The starting design is a nanobody modelled against a DNA-binding protein from Cytophagales, gripping two neighbouring patches mainly through its CDR2 and CDR3 loops. All structures and binding outcomes here are computational predictions, not experimental measurements.

Target: MLHLLKKAQTGVRTREDVYTEFKTLVNMSPLELENWLETKTSRTPGQDTCESELVIDKKISRKLIKILLKKKIMLTKGEYECMDTIVNHINQLYNHKPTNDILVSNWRYALMNLGHDPLKVLEN

Starting nanobody: QVQLQESGGGLVQAGGSLRLSCVASGRTFSNDPMVWFRQAPGKERKFVAAIWKRYTEYAESVKGRFTISRDNAKNTVHLQMNSLKPEDTAVYYCHSKDFMEGFDYWGKGTQVTVSS

Predicted structure:
Amino acid sequence: MLHLLKKAQTGVRTREDVYTEFKTLVNMSPLELENWLETKTSRTPGQDTCESELVIDKKISRKLIKILLKKKIMLTKGEYECMDTIVNHINQLYNHKPTNDILVSNWRYALMNLGHDPLKVLEN
Amino acid sequence: QVQLQESGGGLVQAGGSLRLSCVASGRTFSNDPMVWFRQAPGKERKFVAAIWKRYTEYAESVKGRFTISRDNAKNTVHLQMNSLKPEDTAVYYCHSKDFMEGFDYWGKGTQVTVSS
Repeated sequence: MLHLLKKAQTGVRTREDVYTEFKTLVNMSPLELENWLETKTSRTPGQDTCESELVIDKKISRKLIKILLKKKIMLTKGEYECMDTIVNHINQLYNHKPTNDILVSNWRYALMNLGHDPLKVLEN
Repeated sequence: QVQLQESGGGLVQAGGSLRLSCVASGRTFSNDPMVWFRQAPGKERKFVAAIWKRYTEYAESVKGRFTISRDNAKNTVHLQMNSLKPEDTAVYYCHSKDFMEGFDYWGKGTQVTVSS
């Protein structure tokens, strides 16, 4: 049975599944994310023309901050769609995880723009 | 003027130890990553170790032998190198990434030579 991937079986993910994965993967606080997005380094992913998958639309990052500041019951259908997009993008970026030099990688910076710092998942 | 200055290199026999230091001046680096790279003659510069806040990262070839640490009061990062091997022979460079402004800073390097 597909023990790892639920979406391939039905093609539909429930709002509760989206919320659960989002809260697991998005591990930066609104303050951390705001401070990060003010840096010039947060803008470097995708500056090489061959790294289009690392480019994060700043509108998505700003919507993410708004979502993080809302109570669960106030989340709209459109915000759940945004959260689902963010979860999918984070998972896609893990296909490009570098073997070393993670701390100063555009891969990490792109994930941080989506509210996910991989250093918090990898044992310190 | 921002500067990174490495020290502590030298000649050592295989199995020996060295401690490298990198002193930063001109700005505080406490919230930025500090990274050690090394470059053997005719080879590309390779990642060795990095530190950011409480997080550390090591190249597989040095894991368990090298330890990176940071003294924020002295604006200094250290690389303790134990159980040295001839393949560790290289110029060791200190690097810092300024996250806020996006600048990369490099030291001039310090030579480490490990003889058999």

Numbering is sequential along each chain, not an antibody scheme. CDR2 lies against the target's Asp101–Leu103 loop and helical Arg108 and Leu119, while CDR3 meets the target's Trp36, Thr39–Thr41 and Tyr109. Each design is compared with the parent, the best so far, and replacements are always in the binder.

Problem: What happens with serine in place of Arg54 and aspartate in place of Glu57, both in CDR2?

Solution: The modelled interaction gets weaker. Neither residue at 54 makes steady contact, but Glu57 hydrogen-bonds to the target's backbone at Asp101, Ile102 and Leu103. Aspartate, one carbon shorter, only grazes that loop, suggesting that reach matters as well as charge.

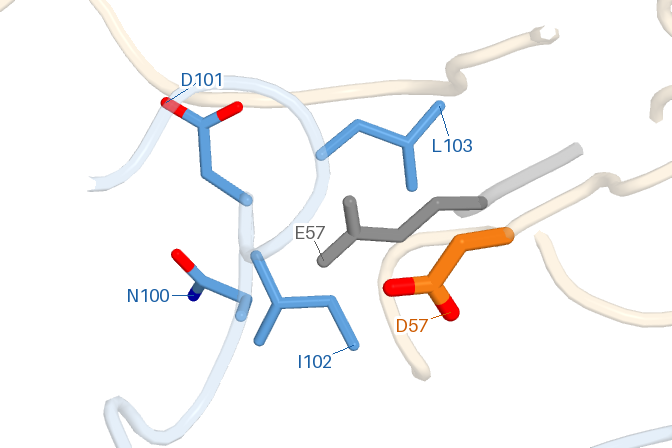
Aspartate in place of Glu57 beside target Asn100–Leu103, with the old side chain gray, the new one orange and target residues blue. Only one of the repeated predictions is pictured each time, with dashes for its possible hydrogen bonds; the text follows the consensus of the predictions, so the two can differ.

Problem: What about leucine in place of Ile51 in CDR2 and tyrosine in place of Phe99 in CDR3?

Solution: Predicted binding is essentially unchanged, and the parent stays. Position 51 remains peripheral. Tyr99 keeps the packing against target Thr41 and Tyr109 and adds hydrogen bonds to Arg108 and the Leu103 backbone, but loses Trp36 and a backbone bond to Lys40. Gains and losses may cancel.

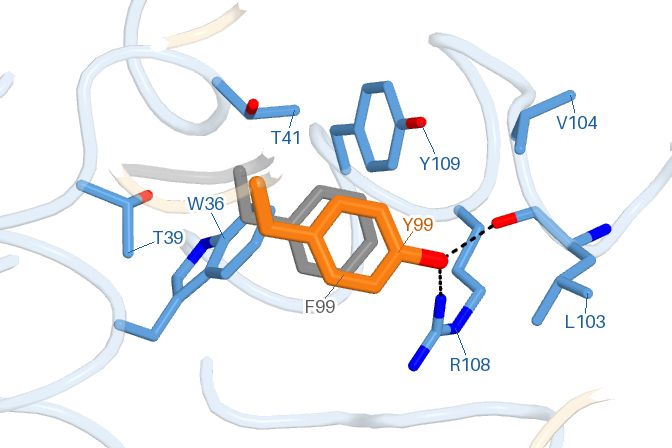
Tyrosine in place of Phe99, with target Trp36, Thr41, Leu103, Arg108 and Tyr109.

Problem: How does the design fare with aspartate in place of Pro33 in CDR1 and methionine in place of Phe99?

Solution: It is far less likely to bind, by the model, and no reliable pose emerges. In the parent, Pro33 rests on target Val104, and Phe99 on Trp36, Thr41 and Tyr109. A charge beside valine or the loss of the ring could be responsible.

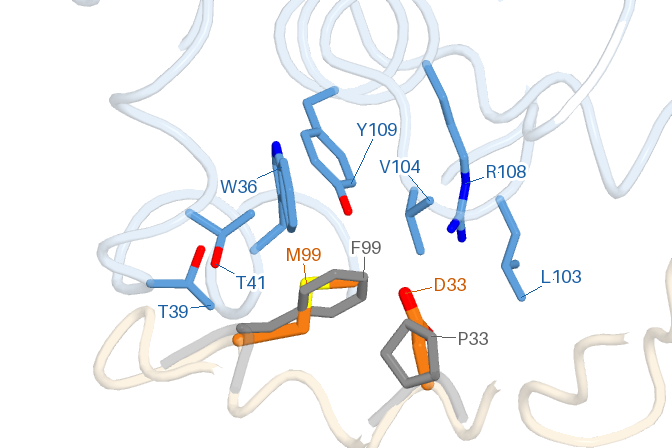
Aspartate in place of Pro33 and methionine in place of Phe99, near target Trp36, Val104 and Tyr109.

Problem: What follows from glutamine in place of Met100 and tyrosine in place of Glu101 in CDR3?

Solution: This pair is predicted to destabilize the complex severely. The parent's Met100 lies against target Thr39, and its Glu101 forms a salt bridge with Lys40. Tyrosine removes that charge and adds bulk, but with the pose uncertain, the cause is unresolved.

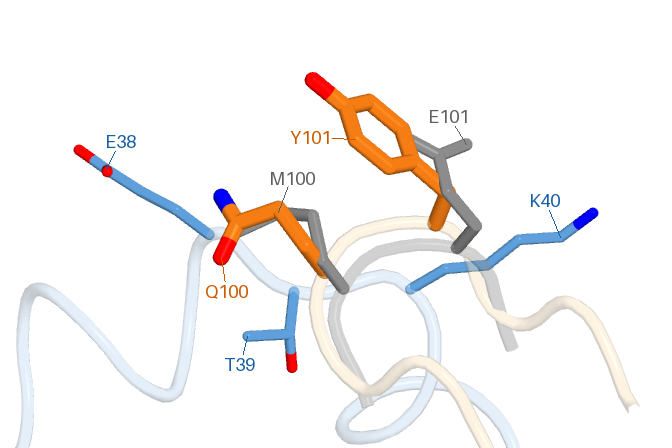
Glutamine in place of Met100 and tyrosine in place of Glu101, beside target Glu38–Lys40.

Problem: What comes of glutamate in place of Trp52 and arginine in place of Lys53 in CDR2?

Solution: The modelled interaction gets stronger, and this design becomes the parent. Trp52 lay against target Leu103, Arg108 and Leu119; glutamate keeps both leucine contacts and forms a salt bridge with Arg108. Where Lys53 had no steady partner, arginine lies on target Leu119 and pairs with Glu123. Matching charges around a hydrophobic patch probably helps, though neither replacement is tested alone.

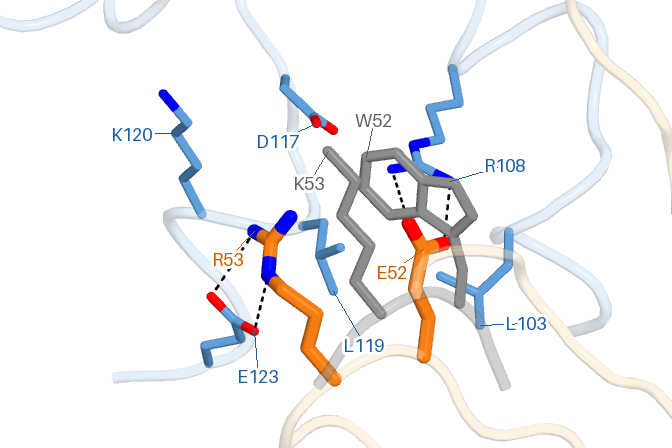
Glutamate in place of Trp52 and arginine in place of Lys53, with target Leu103, Arg108, Leu119 and Glu123.

Problem: How about lysine in place of Arg54 and, in CDR3, tyrosine in place of Gly102?

Solution: The pair is expected to hurt badly. Position 54 stays marginal. Glycine hardly reached the target, whereas tyrosine presses on its Lys40, Thr41 and Thr44, and binder Lys97 shifts from target Thr41 to Val104. The added bulk may disturb CDR3 despite making more contact.

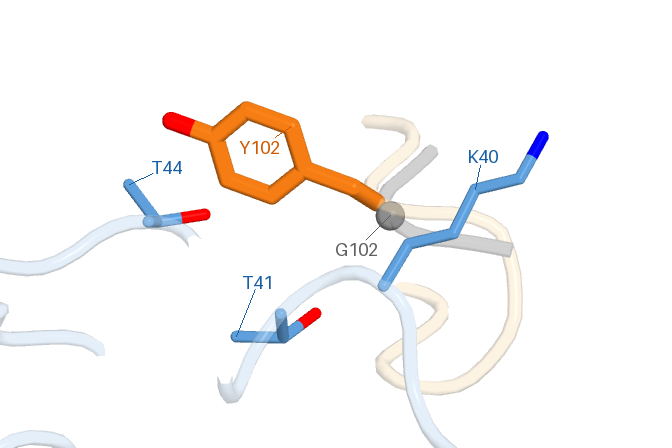
Tyrosine in place of Gly102, with target Lys40, Thr41 and Thr44.

Problem: What do valine in place of Ala50 and phenylalanine in place of Tyr55 do in CDR2?

Solution: They are predicted to destabilize the complex greatly. Val50 gains packing on target Leu103, but binder residues 33, 52 and 55 all lose it. Phe55 keeps target Leu119 and Leu122 and adds Glu123. Valine may displace Leu103's other partners, or the missing tyrosine hydroxyl may matter.

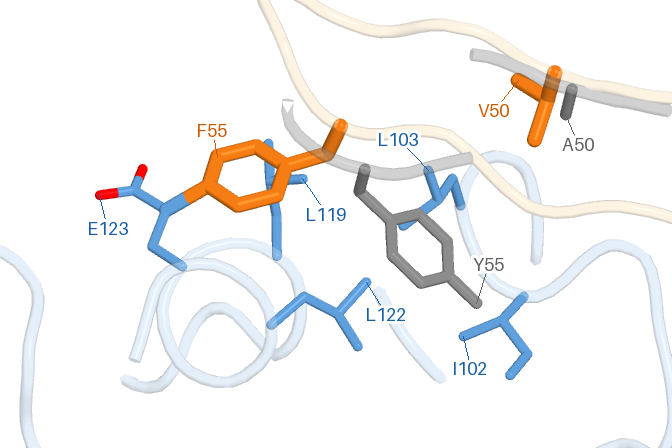
Valine in place of Ala50 and phenylalanine in place of Tyr55, with target Leu103, Leu119, Leu122 and Glu123.

Problem: What happens in CDR3 with isoleucine in place of Lys97 and glutamate in place of Asp98?

Solution: Binding becomes much less likely, by the model, which cannot place the nanobody with confidence. The parent's Lys97 lies against target Thr41, which Asp98 only brushes. Branched isoleucine might reshape the loop, but the contacts offer no clear explanation.

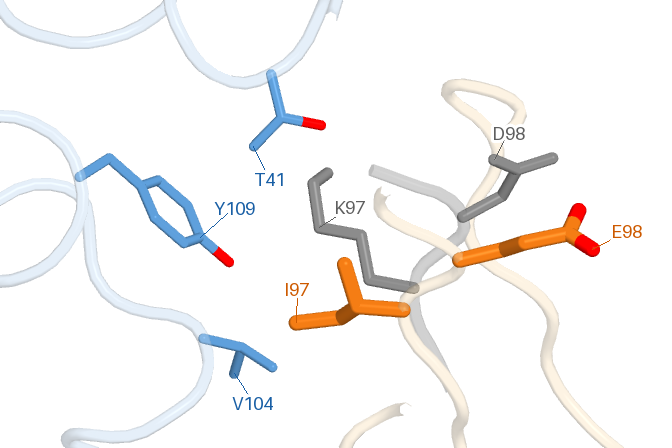
Isoleucine in place of Lys97 and glutamate in place of Asp98, overlaid on the parent's pose near target Thr41, Val104 and Tyr109.

Problem: What about lysine in place of Tyr55 and glutamate in place of Met100?

Solution: The modelled interaction gets much weaker. Tyr55 spans target Leu103, Leu119 and Leu122, while lysine keeps only Leu119, and neighbouring binder residues lose packing too. Glu100 retains the backbone bond to target Lys40 but loses Thr39. A flexible, charged chain probably covers the leucines poorly.

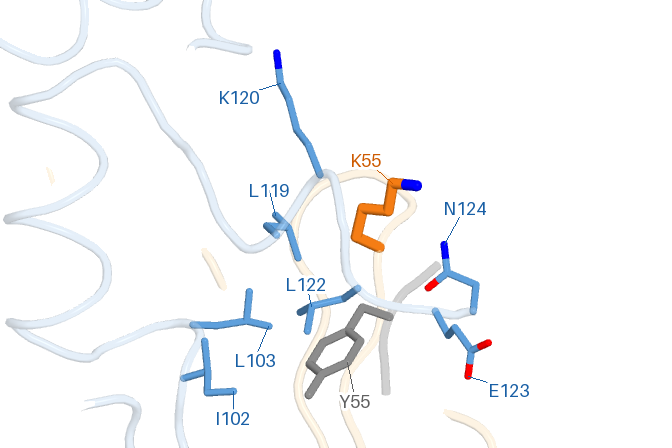
Lysine in place of Tyr55, with target Leu103, Leu119 and Leu122.

Problem: How do leucine in place of Arg54 and asparagine in place of Tyr55 fare?

Solution: They are expected to hurt considerably. Leu54 finds no steady partner, and small, polar Asn55 retains just Leu119 of the three target leucines. Binder Glu52 also leaves target Leu103 and approaches the like-charged Asp117. Lost packing and repulsion may both contribute.

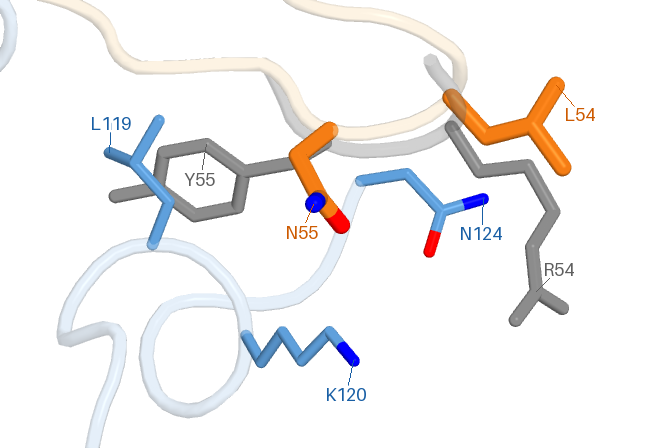
Leucine in place of Arg54 and asparagine in place of Tyr55, with the parent overlaid on the new pose near target Leu119, Lys120 and Asn124.

Problem: What follows from arginine in place of Tyr55 and isoleucine in place of Gly102?

Solution: A large destabilization is predicted, with no trustworthy pose. Arginine removes the ring that covered the target's leucines, while isoleucine adds bulk near its Lys40 and Thr41. Either could upset the fit.

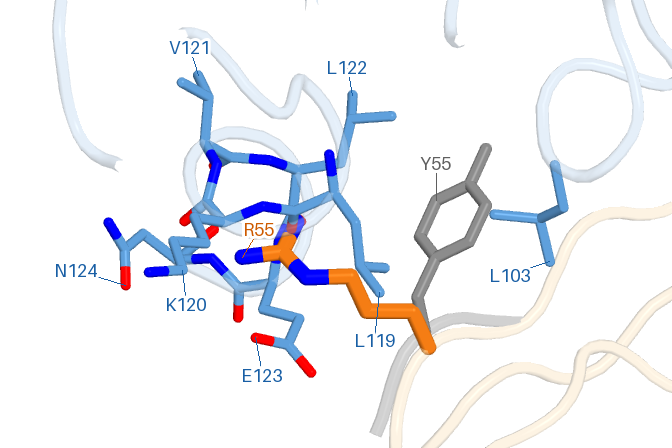
Arginine in place of Tyr55, overlaid on the parent's pose near target Leu103, Leu119 and Leu122.

Problem: What comes of leucine in place of Phe99 and aspartate in place of Gly102?

Solution: This design is less likely to bind, by the model. Leu99 holds target Thr41 and Tyr109 but loses Trp36 and the Lys40 backbone bond. Asp102 gains a hydrogen bond to target Thr41, yet binder Arg53 loses its salt bridge to Glu123. Changes in CDR3 seem to unsettle CDR2 as well.

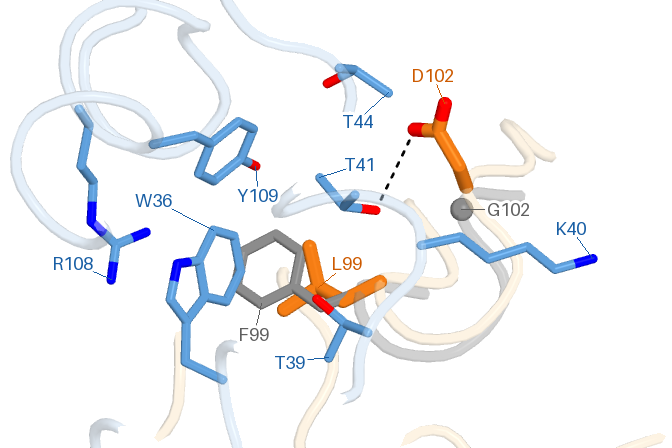
Leucine in place of Phe99 and aspartate in place of Gly102, with target Trp36, Lys40, Thr41 and Tyr109.

Problem: How about aspartate in place of Glu57 and proline in place of Phe99?

Solution: The modelled interaction weakens sharply, leaving the pose in doubt. Aspartate shortens the side chain that bonded to the target's Asp101 and Ile102 backbone. Proline lacks both an aromatic ring and a backbone NH, so it probably cannot reproduce Phe99's hold around target Thr41.

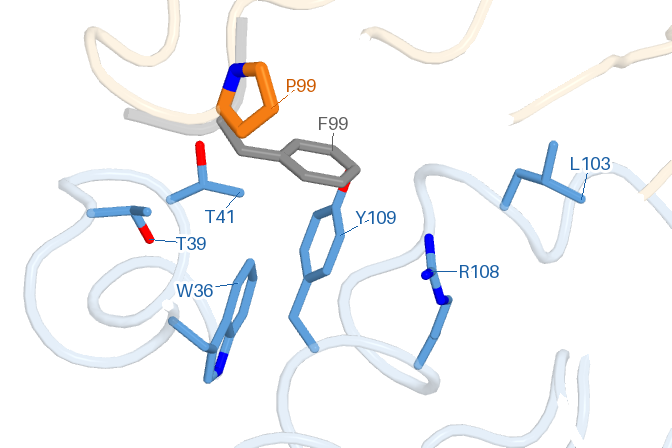
Proline in place of Phe99, with target Trp36, Thr41 and Tyr109.

Problem: What happens with histidine in place of Pro33 and arginine in place of Tyr55?

Solution: The combination is expected to hurt greatly, and no dependable pose results. Both original residues touch target Leu103, and Pro33 also meets Val104. More polar side chains plausibly suit this greasy surface less well.

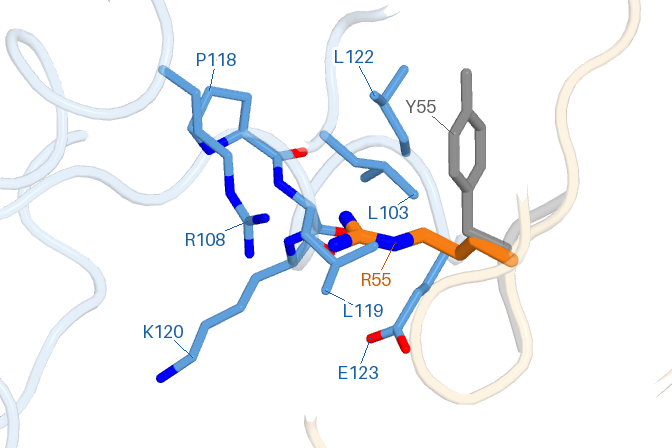
Arginine in place of Tyr55, overlaid on the parent's pose near target Leu103, Leu119 and Leu122.

Problem: What do tryptophan in place of Pro33 and histidine in place of Arg53 do?

Solution: They make binding far less likely, by the model, and the placement is uncertain. Tryptophan may crowd target Leu103 and Val104, while histidine, shorter than arginine and mostly neutral, is unlikely to sustain the salt bridge to target Glu123.

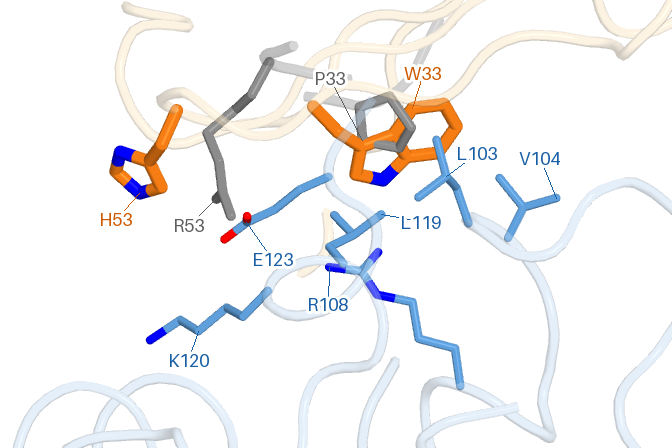
Tryptophan in place of Pro33 and histidine in place of Arg53, with target Leu103, Val104 and Glu123.

Problem: What follows from serine in place of both Met100 and Glu101?

Solution: The pair is predicted to stabilize the complex and is carried forward. Ser100 keeps the backbone bond to target Lys40, although the Thr39 packing and the Lys40 salt bridge disappear. Elsewhere, binder Arg54 gains a hydrogen bond to target Asn124, and Tyr55 reaches Ile102. Small side chains may let the nanobody settle better; the local contacts alone do not explain the gain.

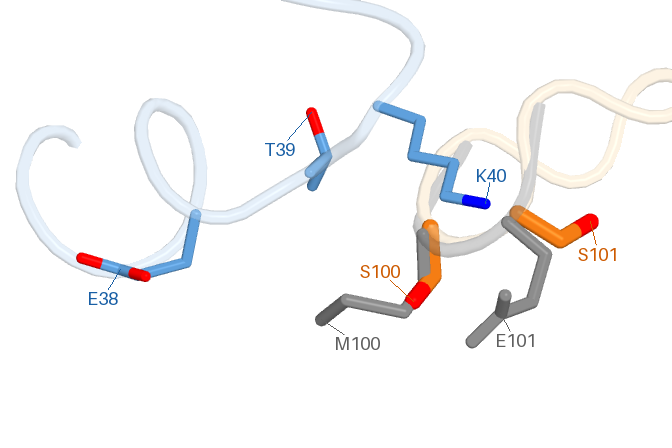
Serine in place of Met100 and Glu101, beside target Glu38–Lys40.

This design is the best overall, with a confidently predicted interface. It differs from the start by Glu52, Arg53, Ser100 and Ser101.

Final nanobody: QVQLQESGGGLVQAGGSLRLSCVASGRTFSNDPMVWFRQAPGKERKFVAAIERRYTEYAESVKGRFTISRDNAKNTVHLQMNSLKPEDTAVYYCHSKDFSSGFDYWGKGTQVTVSS

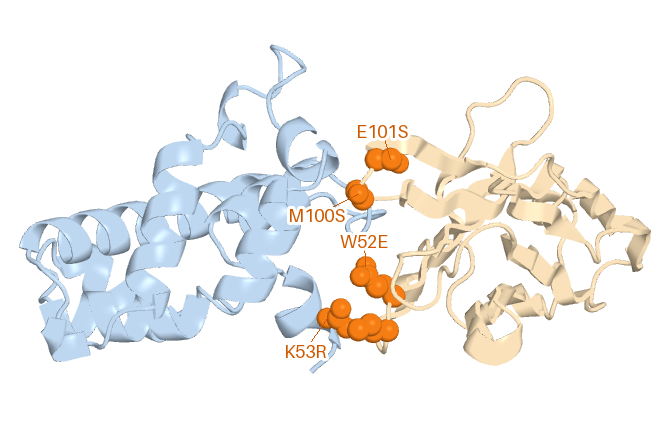
The final complex, target pale blue and binder pale orange, with side chains that differ from the start as orange spheres.

Since replacements come in pairs, preferences at single positions are inferences. In CDR2, the predictions favor tyrosine at 55 across the target's Leu103, Leu119 and Leu122, flanked by glutamate at 52 for target Arg108 and arginine at 53 for target Glu123. They also favor glutamate's reach at 57 toward the target's loop backbone, with Arg54 retained nearby and compact Pro33 from CDR1 against target Leu103 and Val104.

In CDR3, they favor phenylalanine or tyrosine at 99 against target Thr41 and Tyr109, Lys97 alongside, small serines at 100 and 101, and glycine at 102. Backbone hydrogen bonds to target Lys40 and Thr41 persist, while the Lys40 salt bridge appears dispensable. The predictions argue against losing the ring at 55 or 99, shortening 57, or adding bulk at 33, 50 or 102.